Biochemist: The target is an HxlR family transcriptional regulator from Clostridiaceae: MYKIGDEQSMDNNKFKCPIESLSNILGKKWVFNIIWFLREDKKRFSEIQKYLEGCSRKVLSQQLDLLIENNIVINEKQEINNNLESYYYLSSNGLELLDIIERMIVWGEANLKCK

The starting binder is a nanobody: QVQLQESGGGLVQPGGSLRLSCAASGFTFGFFSMSWVRQAPGEGREWVSDINWDGSSTFYADSVKGRFTIARDNVKNTLYLLMDSLKSDDTAVYYCARKHQSDRGDEGAYYHWGQGTQVTVSS

Backbone model:
């Protein structure tokens, strides 16, 4: 019995890291929908959850944390009448990603069966 | 690249009318809300009007309500501002802007701006 303990390769491929990073973010459920819903307005957590029919509070929190950690989403807290309101919106990096997602949606509309 | 090109400005007498147009390209126009914003000489930019992505909701600053009409044509990728009963106070450069956030009055709320078209109302 033998064991393969090595990494599959010491690959200096310049595209491996960014592809894996993109896959780890954009491959998560709801992430495209969250970014798209935030395209024009800051939103409260409950508004995002309502938009994402079937998304649990736990899963939404995880995806928002992922997006915040990656500087795609900003969480802003505001005090209004002694209530702390929490809002989410796209960062400038998130707005650049939105432009790419827009082109992906146009492509998907033309080439994928979802009508 | 997102491009917004305003036109239709000019010199007009008080009480006159103008129709501004904004040709949009480089993005899917019908996916986004649009705004008109103006800047008078020596002043900051002032929000004028908003229209949502499908044209079903429109909003106006109090200073223009009842005199200006915002509209869009998603087939021609064009935004319009019909200005009636113009006053000297309406003299400004008018900008078409793609809205990315609802936080009006903050330049971070608008992602893209056009070059502007001059409207001058003078007797």
């Amino acid at each position: 019995m033998y064991k393969i303990g090595d990494e599959q390769s010491m690959d200096n491929n310049k595209f491996k890291c960014p592809i894996e990073s993109l896959s780890n973010i954009l491959g998560k459920k709801w992430v495209f929908n969250i970014i798209w819903f935030l395209r024009e307005d800051k939103k409260r957590f409950s508004e995002i959850q309502k938009y994402l029919e079937g998304c649990s509070r736990k899963v939404l929190s995880q995806q928002l944390d992922l997006l915040i950690e990656n500087n795609i989403v900003i969480n802003e807290k505001q005090e209004i009448n002694n209530n702390l309101e929490s809002y989410y919106y796209l960062s400038s990096n998130g707005l650049e990603l939105l432009d790419i997602i827009e082109r992906m949606i146009v492509w998907g509309e033309a080439n994928l069966k979802c009508k | 690249q997102v491009q917004l090109q305003e036109s239709g400005g000019g010199l007009v007498q008080p009480g006159g009318s103008l129709r501004l147009s904004c040709a949009a390209s480089g993005f899917t126009f019908g996916f986004f809300s649009m705004s008109w914003v103006r800047q008078a000489p020596g002043e900051g930019r002032e929000w004028v009007s908003d229209i949502n992505w499908d044209g079903s909701s429109t909003f106006y600053a109090d200073s223009v309500k009842g005199r200006f009409t915002i509209a869009r044509d998603n087939v021609k990728n064009t935004l319009y501002l019909l200005m009636d009963s113009l006053k000297s106070d309406d003299t400004a450069v008018y900008y078409c802007a793609r809205k990315h956030q609802s936080d009006r009055g903050d330049e971070g709320a608008y992602y893209h701006w056009g070059q502007g078209t001059q409207v001058t109302v003078s007797s």

How does it sit on the target?

Structural biologist: It has no reliable placement. All structures and binding effects here are computed predictions, not measurements. Every edit is in the nanobody, and numbering runs sequentially along each chain. Each mutant is compared with the best design so far, the reference.

Biochemist: Which is predicted to bind more tightly, Tyr111→Ser in CDR3 or the starting design?

Structural biologist: Neither; they look equivalent. Both lack a dependable pose, so there are no contacts to compare.

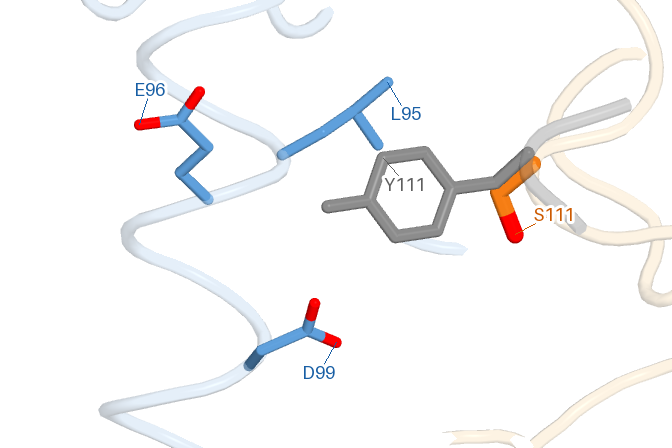
Tyr111→Ser, with the old side chain gray, the new one orange, and target Leu95, Glu96 and Asp99 blue. These views use one predicted model apiece and draw its polar contacts as dashes; the text counts only contacts that most of the models share.

Biochemist: Is it fair to expect Phe27→Leu, in CDR1, to outperform the reference?

Structural biologist: No, performance is on par. The placement stays uncertain, and the starting design remains the reference.

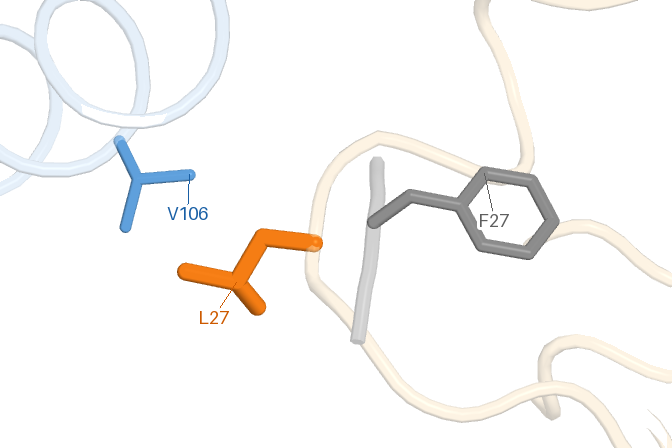
Phe27→Leu with target Val106, the old binder laid onto the new pose.

Biochemist: Does Trp53→Lys, in CDR2, undermine predicted binding?

Structural biologist: No, it improves it. A defined pose emerges, with Lys53 lying against target Glu40 and forming a salt bridge. That pairing, impossible for tryptophan, may outweigh repulsion from nearby target Arg39. This mutant becomes the reference.

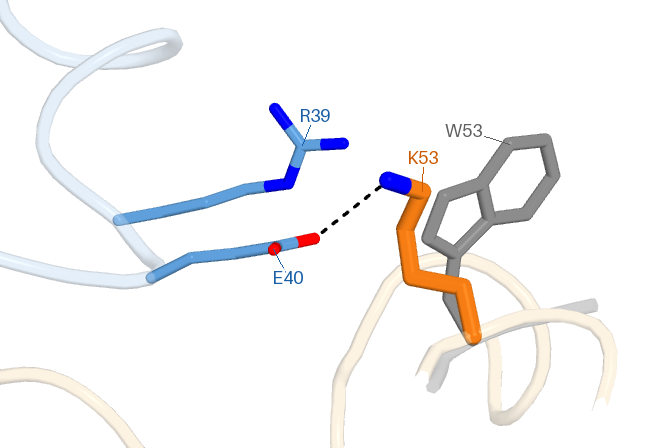
Trp53→Lys with target Arg39 and Glu40.

Biochemist: Compare Arg104→Leu, in CDR3, with the reference. Which has the stronger modelled binding?

Structural biologist: They look alike. Arg104 has no consistent partner, while leucine touches target Ser92 without evident benefit. Arginine stays.

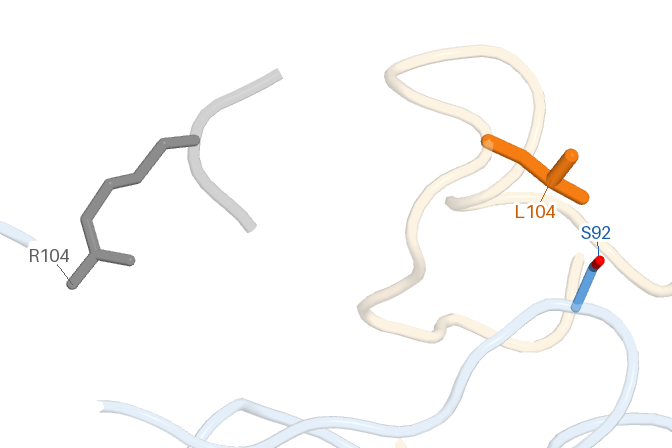
Arg104→Leu with target Ser92, the old binder laid onto the new pose.

Biochemist: Is Thr28→Ile, in CDR1, predicted to outperform the reference?

Structural biologist: No, it underperforms. Thr28 hydrogen-bonds to target Glu102 through both backbone and side chain. Isoleucine has no hydroxyl to offer that carboxylate, which may be why the pose becomes uncertain.

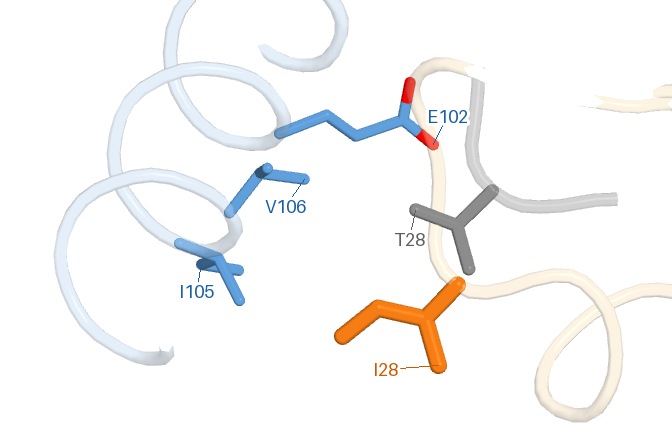
Thr28→Ile with target Glu102, Ile105 and Val106.

Biochemist: Does Lys99→Glu, in CDR3, undermine what the reference does well?

Structural biologist: Yes, predicted binding falls sharply, and no clear pose remains. Lys99 only grazes target Arg39 and Glu40, so its contacts explain little. A negative charge near Glu40 may be unwelcome.

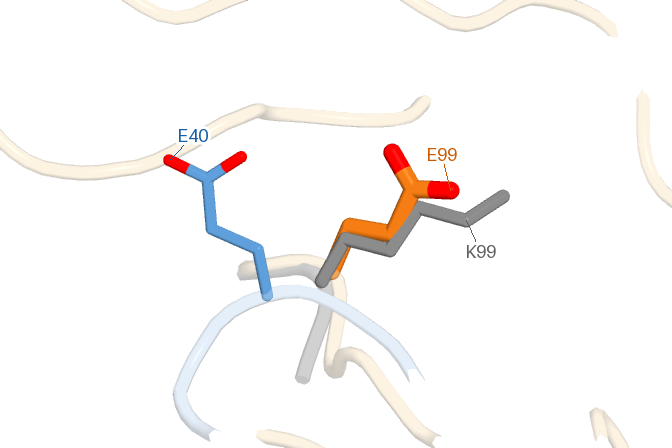
Lys99→Glu with target Glu40, the mutant laid onto the earlier design's pose.

Biochemist: Which is expected to hold the target more tightly, Phe31→Glu in CDR1 or the reference?

Structural biologist: The reference, by far. Phe31 rests against target Trp36 and Glu102, and its backbone hydrogen-bonds to target Arg39. The mutant cannot be placed reliably, plausibly because it removes the ring and brings an acid up to Glu102.

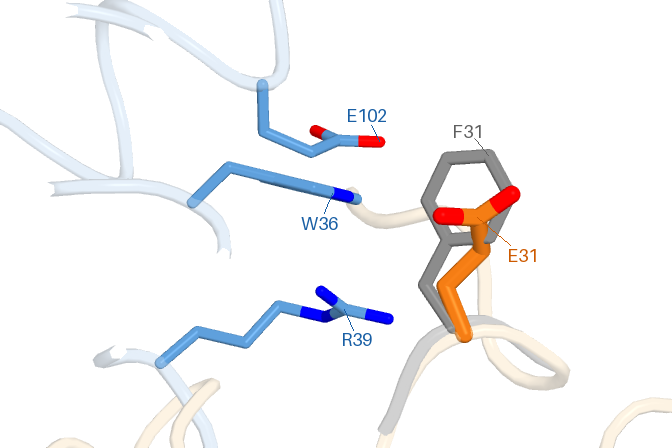
Phe31→Glu with target Trp36, Arg39 and Glu102, the mutant laid onto the earlier design's pose.

Biochemist: Does Phe31→Met beat the reference in the predictions?

Structural biologist: No, it falls short, though less severely than glutamate. Its pose is also unsettled. Methionine is hydrophobic but flexible, so the surface at target Trp36 seems to prefer a flat aromatic ring.

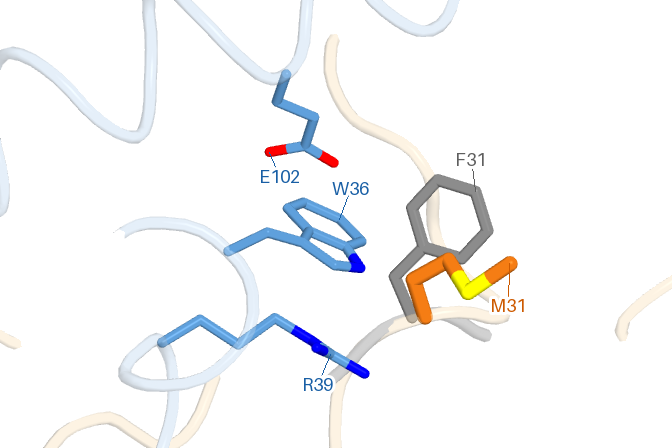
Phe31→Met with target Trp36, Arg39 and Glu102.

Biochemist: Does Ser33→Ala, in CDR1, weaken modelled binding?

Structural biologist: No, it strengthens it greatly. Either residue merely brushes target Glu40, but elsewhere binder His100 gains a backbone-to-backbone hydrogen bond with target Asp41, and binder Tyr111 meets target Ser92. The local contacts don't explain the gain; perhaps losing the hydroxyl lets CDR3 settle better. Ala33 joins Lys53 in the reference.

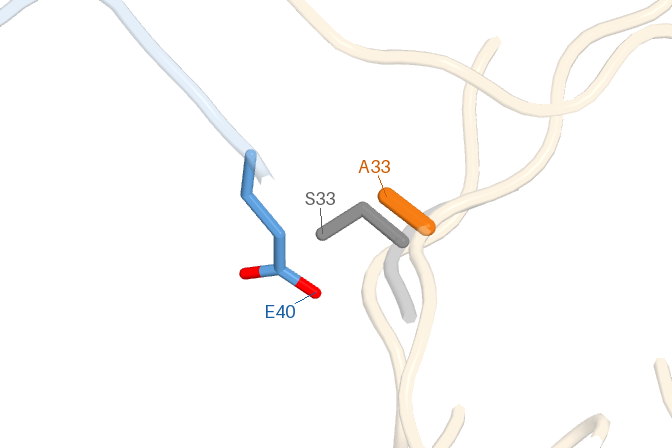
Ser33→Ala with target Glu40.

Biochemist: Between Lys53→Arg and this reference, which is predicted to bind more tightly?

Structural biologist: Neither stands out. In this reference, Lys53 sits near target Arg39 without its salt bridge to target Glu40. Arginine makes that bridge and leans on Glu40, but still neighbors the like charge. Either cation seems to serve, and lysine stays.

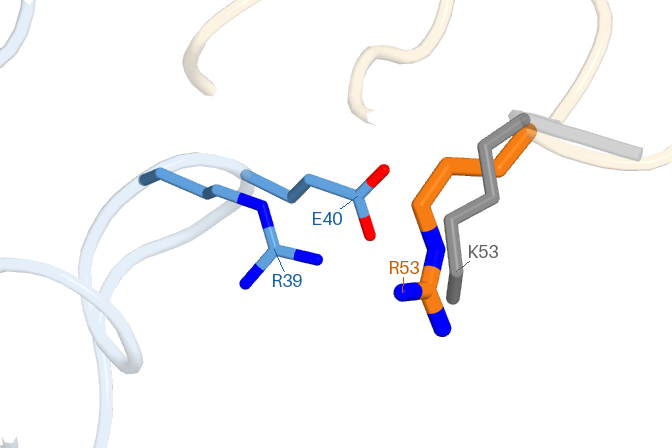
Lys53→Arg with target Arg39 and Glu40.

Biochemist: Is Tyr111→Thr expected to outperform the reference?

Structural biologist: No, it does far worse. Tyr111 lies against target Ser92 and Leu95, whereas the mutant has no trustworthy pose. Threonine is probably too short to cover that surface.

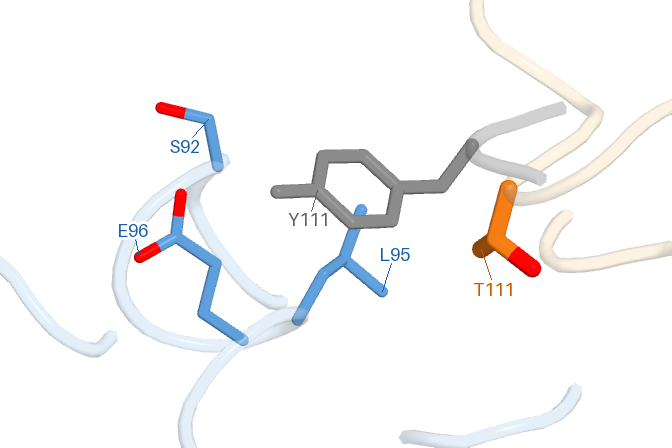
Tyr111→Thr with target Ser92, Leu95 and Glu96.

Biochemist: Does Gln101→Arg, in CDR3, undermine the reference's predicted binding?

Structural biologist: No, it builds on it substantially. Both residues contact target Tyr89, though arginine's flat, charged end may suit the ring better. Elsewhere, binder Lys53 regains its salt bridge to target Glu40, and binder Asp103 forms one with target Lys42. Asp103 also nears the like-charged target Glu76, and binder Tyr111 leaves target Ser92, apparently tolerable costs. Arg101 is carried forward.

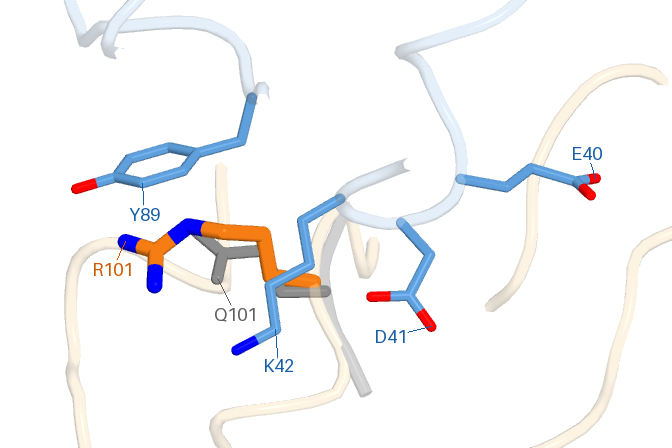
Gln101→Arg with target Glu40, Asp41, Lys42 and Tyr89.

Biochemist: Compare Arg101→Met with that reference. Which has the higher predicted affinity?

Structural biologist: The reference, by a wide margin. Methionine still touches target Tyr89 and adds target Lys42. Binder Tyr111 recovers target Ser92, and binder Asp103 no longer neighbors target Glu76. Those contacts don't account for the drop, but with glutamine and methionine both trailing arginine, the positive charge probably matters.

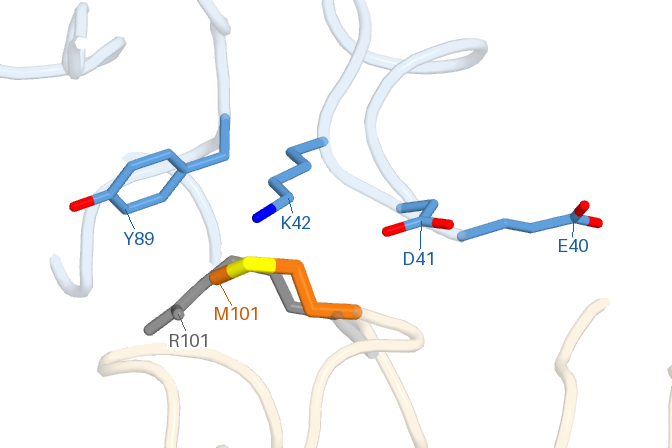
Arg101→Met with target Glu40, Asp41, Lys42 and Tyr89.

Biochemist: Would you say Lys99→Tyr outperforms the reference in computed binding?

Structural biologist: No, it badly underperforms. Tyrosine skims target Arg39 and Glu40 as lysine does, plus Asp41, but binder His100 loses its hydrogen bond to the Arg39 backbone. The bulky ring may disturb its neighbor.

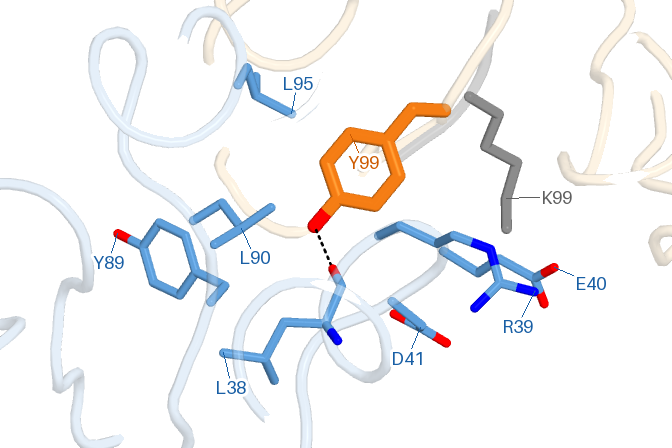
Lys99→Tyr with target residues including Arg39, Glu40 and Asp41.

Biochemist: Does Tyr111→Leu undercut what the reference achieves?

Structural biologist: Yes, modelled binding is much weaker. Leucine keeps tyrosine's contacts with target Leu95 and Glu96. Meanwhile, binder Arg101 pairs with target Glu76 but presses against the like-charged target Lys42, and binder Asp103 leaves Glu76. Reaching the same residues seems insufficient; the broad ring may help position the loop.

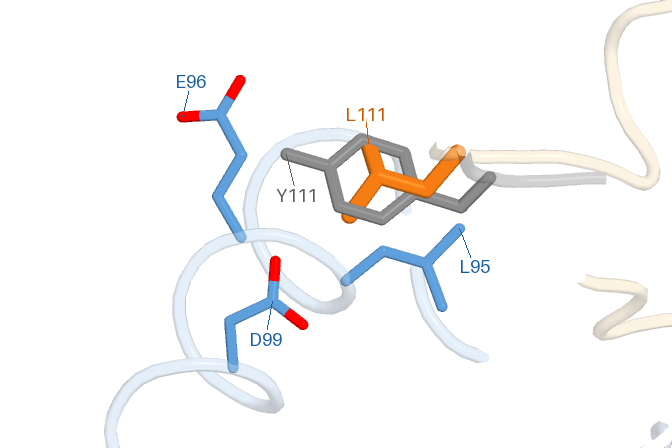
Tyr111→Leu with target Leu95, Glu96 and Asp99.

Biochemist: Which do the predictions favor, His100→Tyr in CDR3 or the reference?

Structural biologist: The reference, strongly. His100 nestles against target Arg39 and Leu95 and hydrogen-bonds to the backbones of target Arg39 and Asp41. Tyrosine keeps only the Leu95 contact, suggesting the larger ring cannot fit that network. Binder Arg101 again pairs with target Glu76 near Lys42, while binder Asp103 trades one acidic target neighbor, Glu76, for another, Asp41.

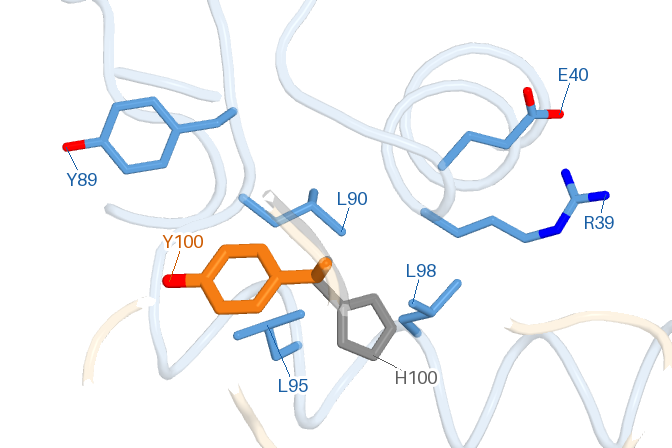
His100→Tyr with target residues including Arg39, Glu40 and Leu95.

Biochemist: With Arg101 now in the binder, is Tyr111→Thr predicted to outperform the reference?

Structural biologist: No, it again falls far behind. Threonine keeps target Leu95 but loses Glu96. Binder His100 shifts a hydrogen bond from the backbone of target Arg39 to that of Leu90, and binder His112 loses its hydrogen bond to target Asp99. Binder Phe31 reaches target Ile105 and binder Lys99 forms a salt bridge with target Asp41, but these apparently cannot compensate.

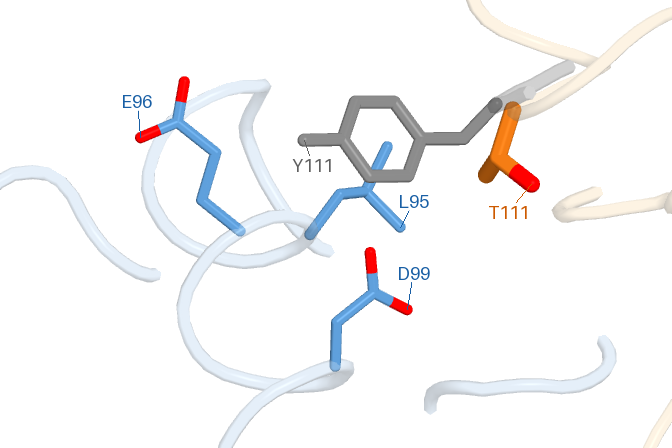
Tyr111→Thr with target Leu95, Glu96 and Asp99.

Biochemist: Which design ranks highest overall?

Structural biologist: Ser33→Ala + Trp53→Lys + Gln101→Arg, which has a confidently modelled interface and far better predicted binding than the start. Its sequence is: QVQLQESGGGLVQPGGSLRLSCAASGFTFGFFAMSWVRQAPGEGREWVSDINKDGSSTFYADSVKGRFTIARDNVKNTLYLLMDSLKSDDTAVYYCARKHRSDRGDEGAYYHWGQGTQVTVSS

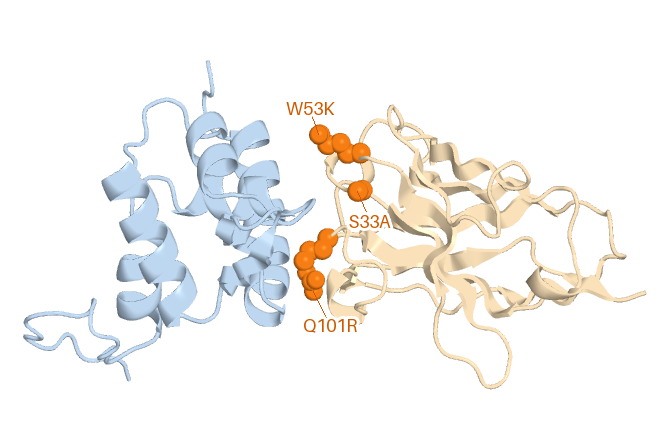
The whole final complex, with the target pale blue, the binder pale orange, and side chains that differ from the start as orange spheres.

Biochemist: So what does this target want from a binder?

Structural biologist: In CDR1, the predictions favor Thr28's hydroxyl at target Glu102, aromatic Phe31 against target Trp36, and alanine over serine at position 33. In CDR2, they favor lysine or arginine at 53, beside target Glu40.

In CDR3, they favor Lys99, His100 bonded to the target backbone at Arg39 and Asp41, Arg101 against target Tyr89, and Tyr111 across target Leu95 and Glu96.

Other modelled contacts come from positions never varied. Binder Phe32 meets target Arg39 and Glu102, binder Arg98 and His112 engage target Asp99, binder Ser102 hydrogen-bonds to target Asp41, and binder Asp103 pairs with target Lys42.

The predictions argue against acids at binder positions 31 and 99, tyrosine at 99 or 100, isoleucine at 28, a neutral side chain at 101, and giving up the rings at 31 and 111, even for another hydrophobic residue.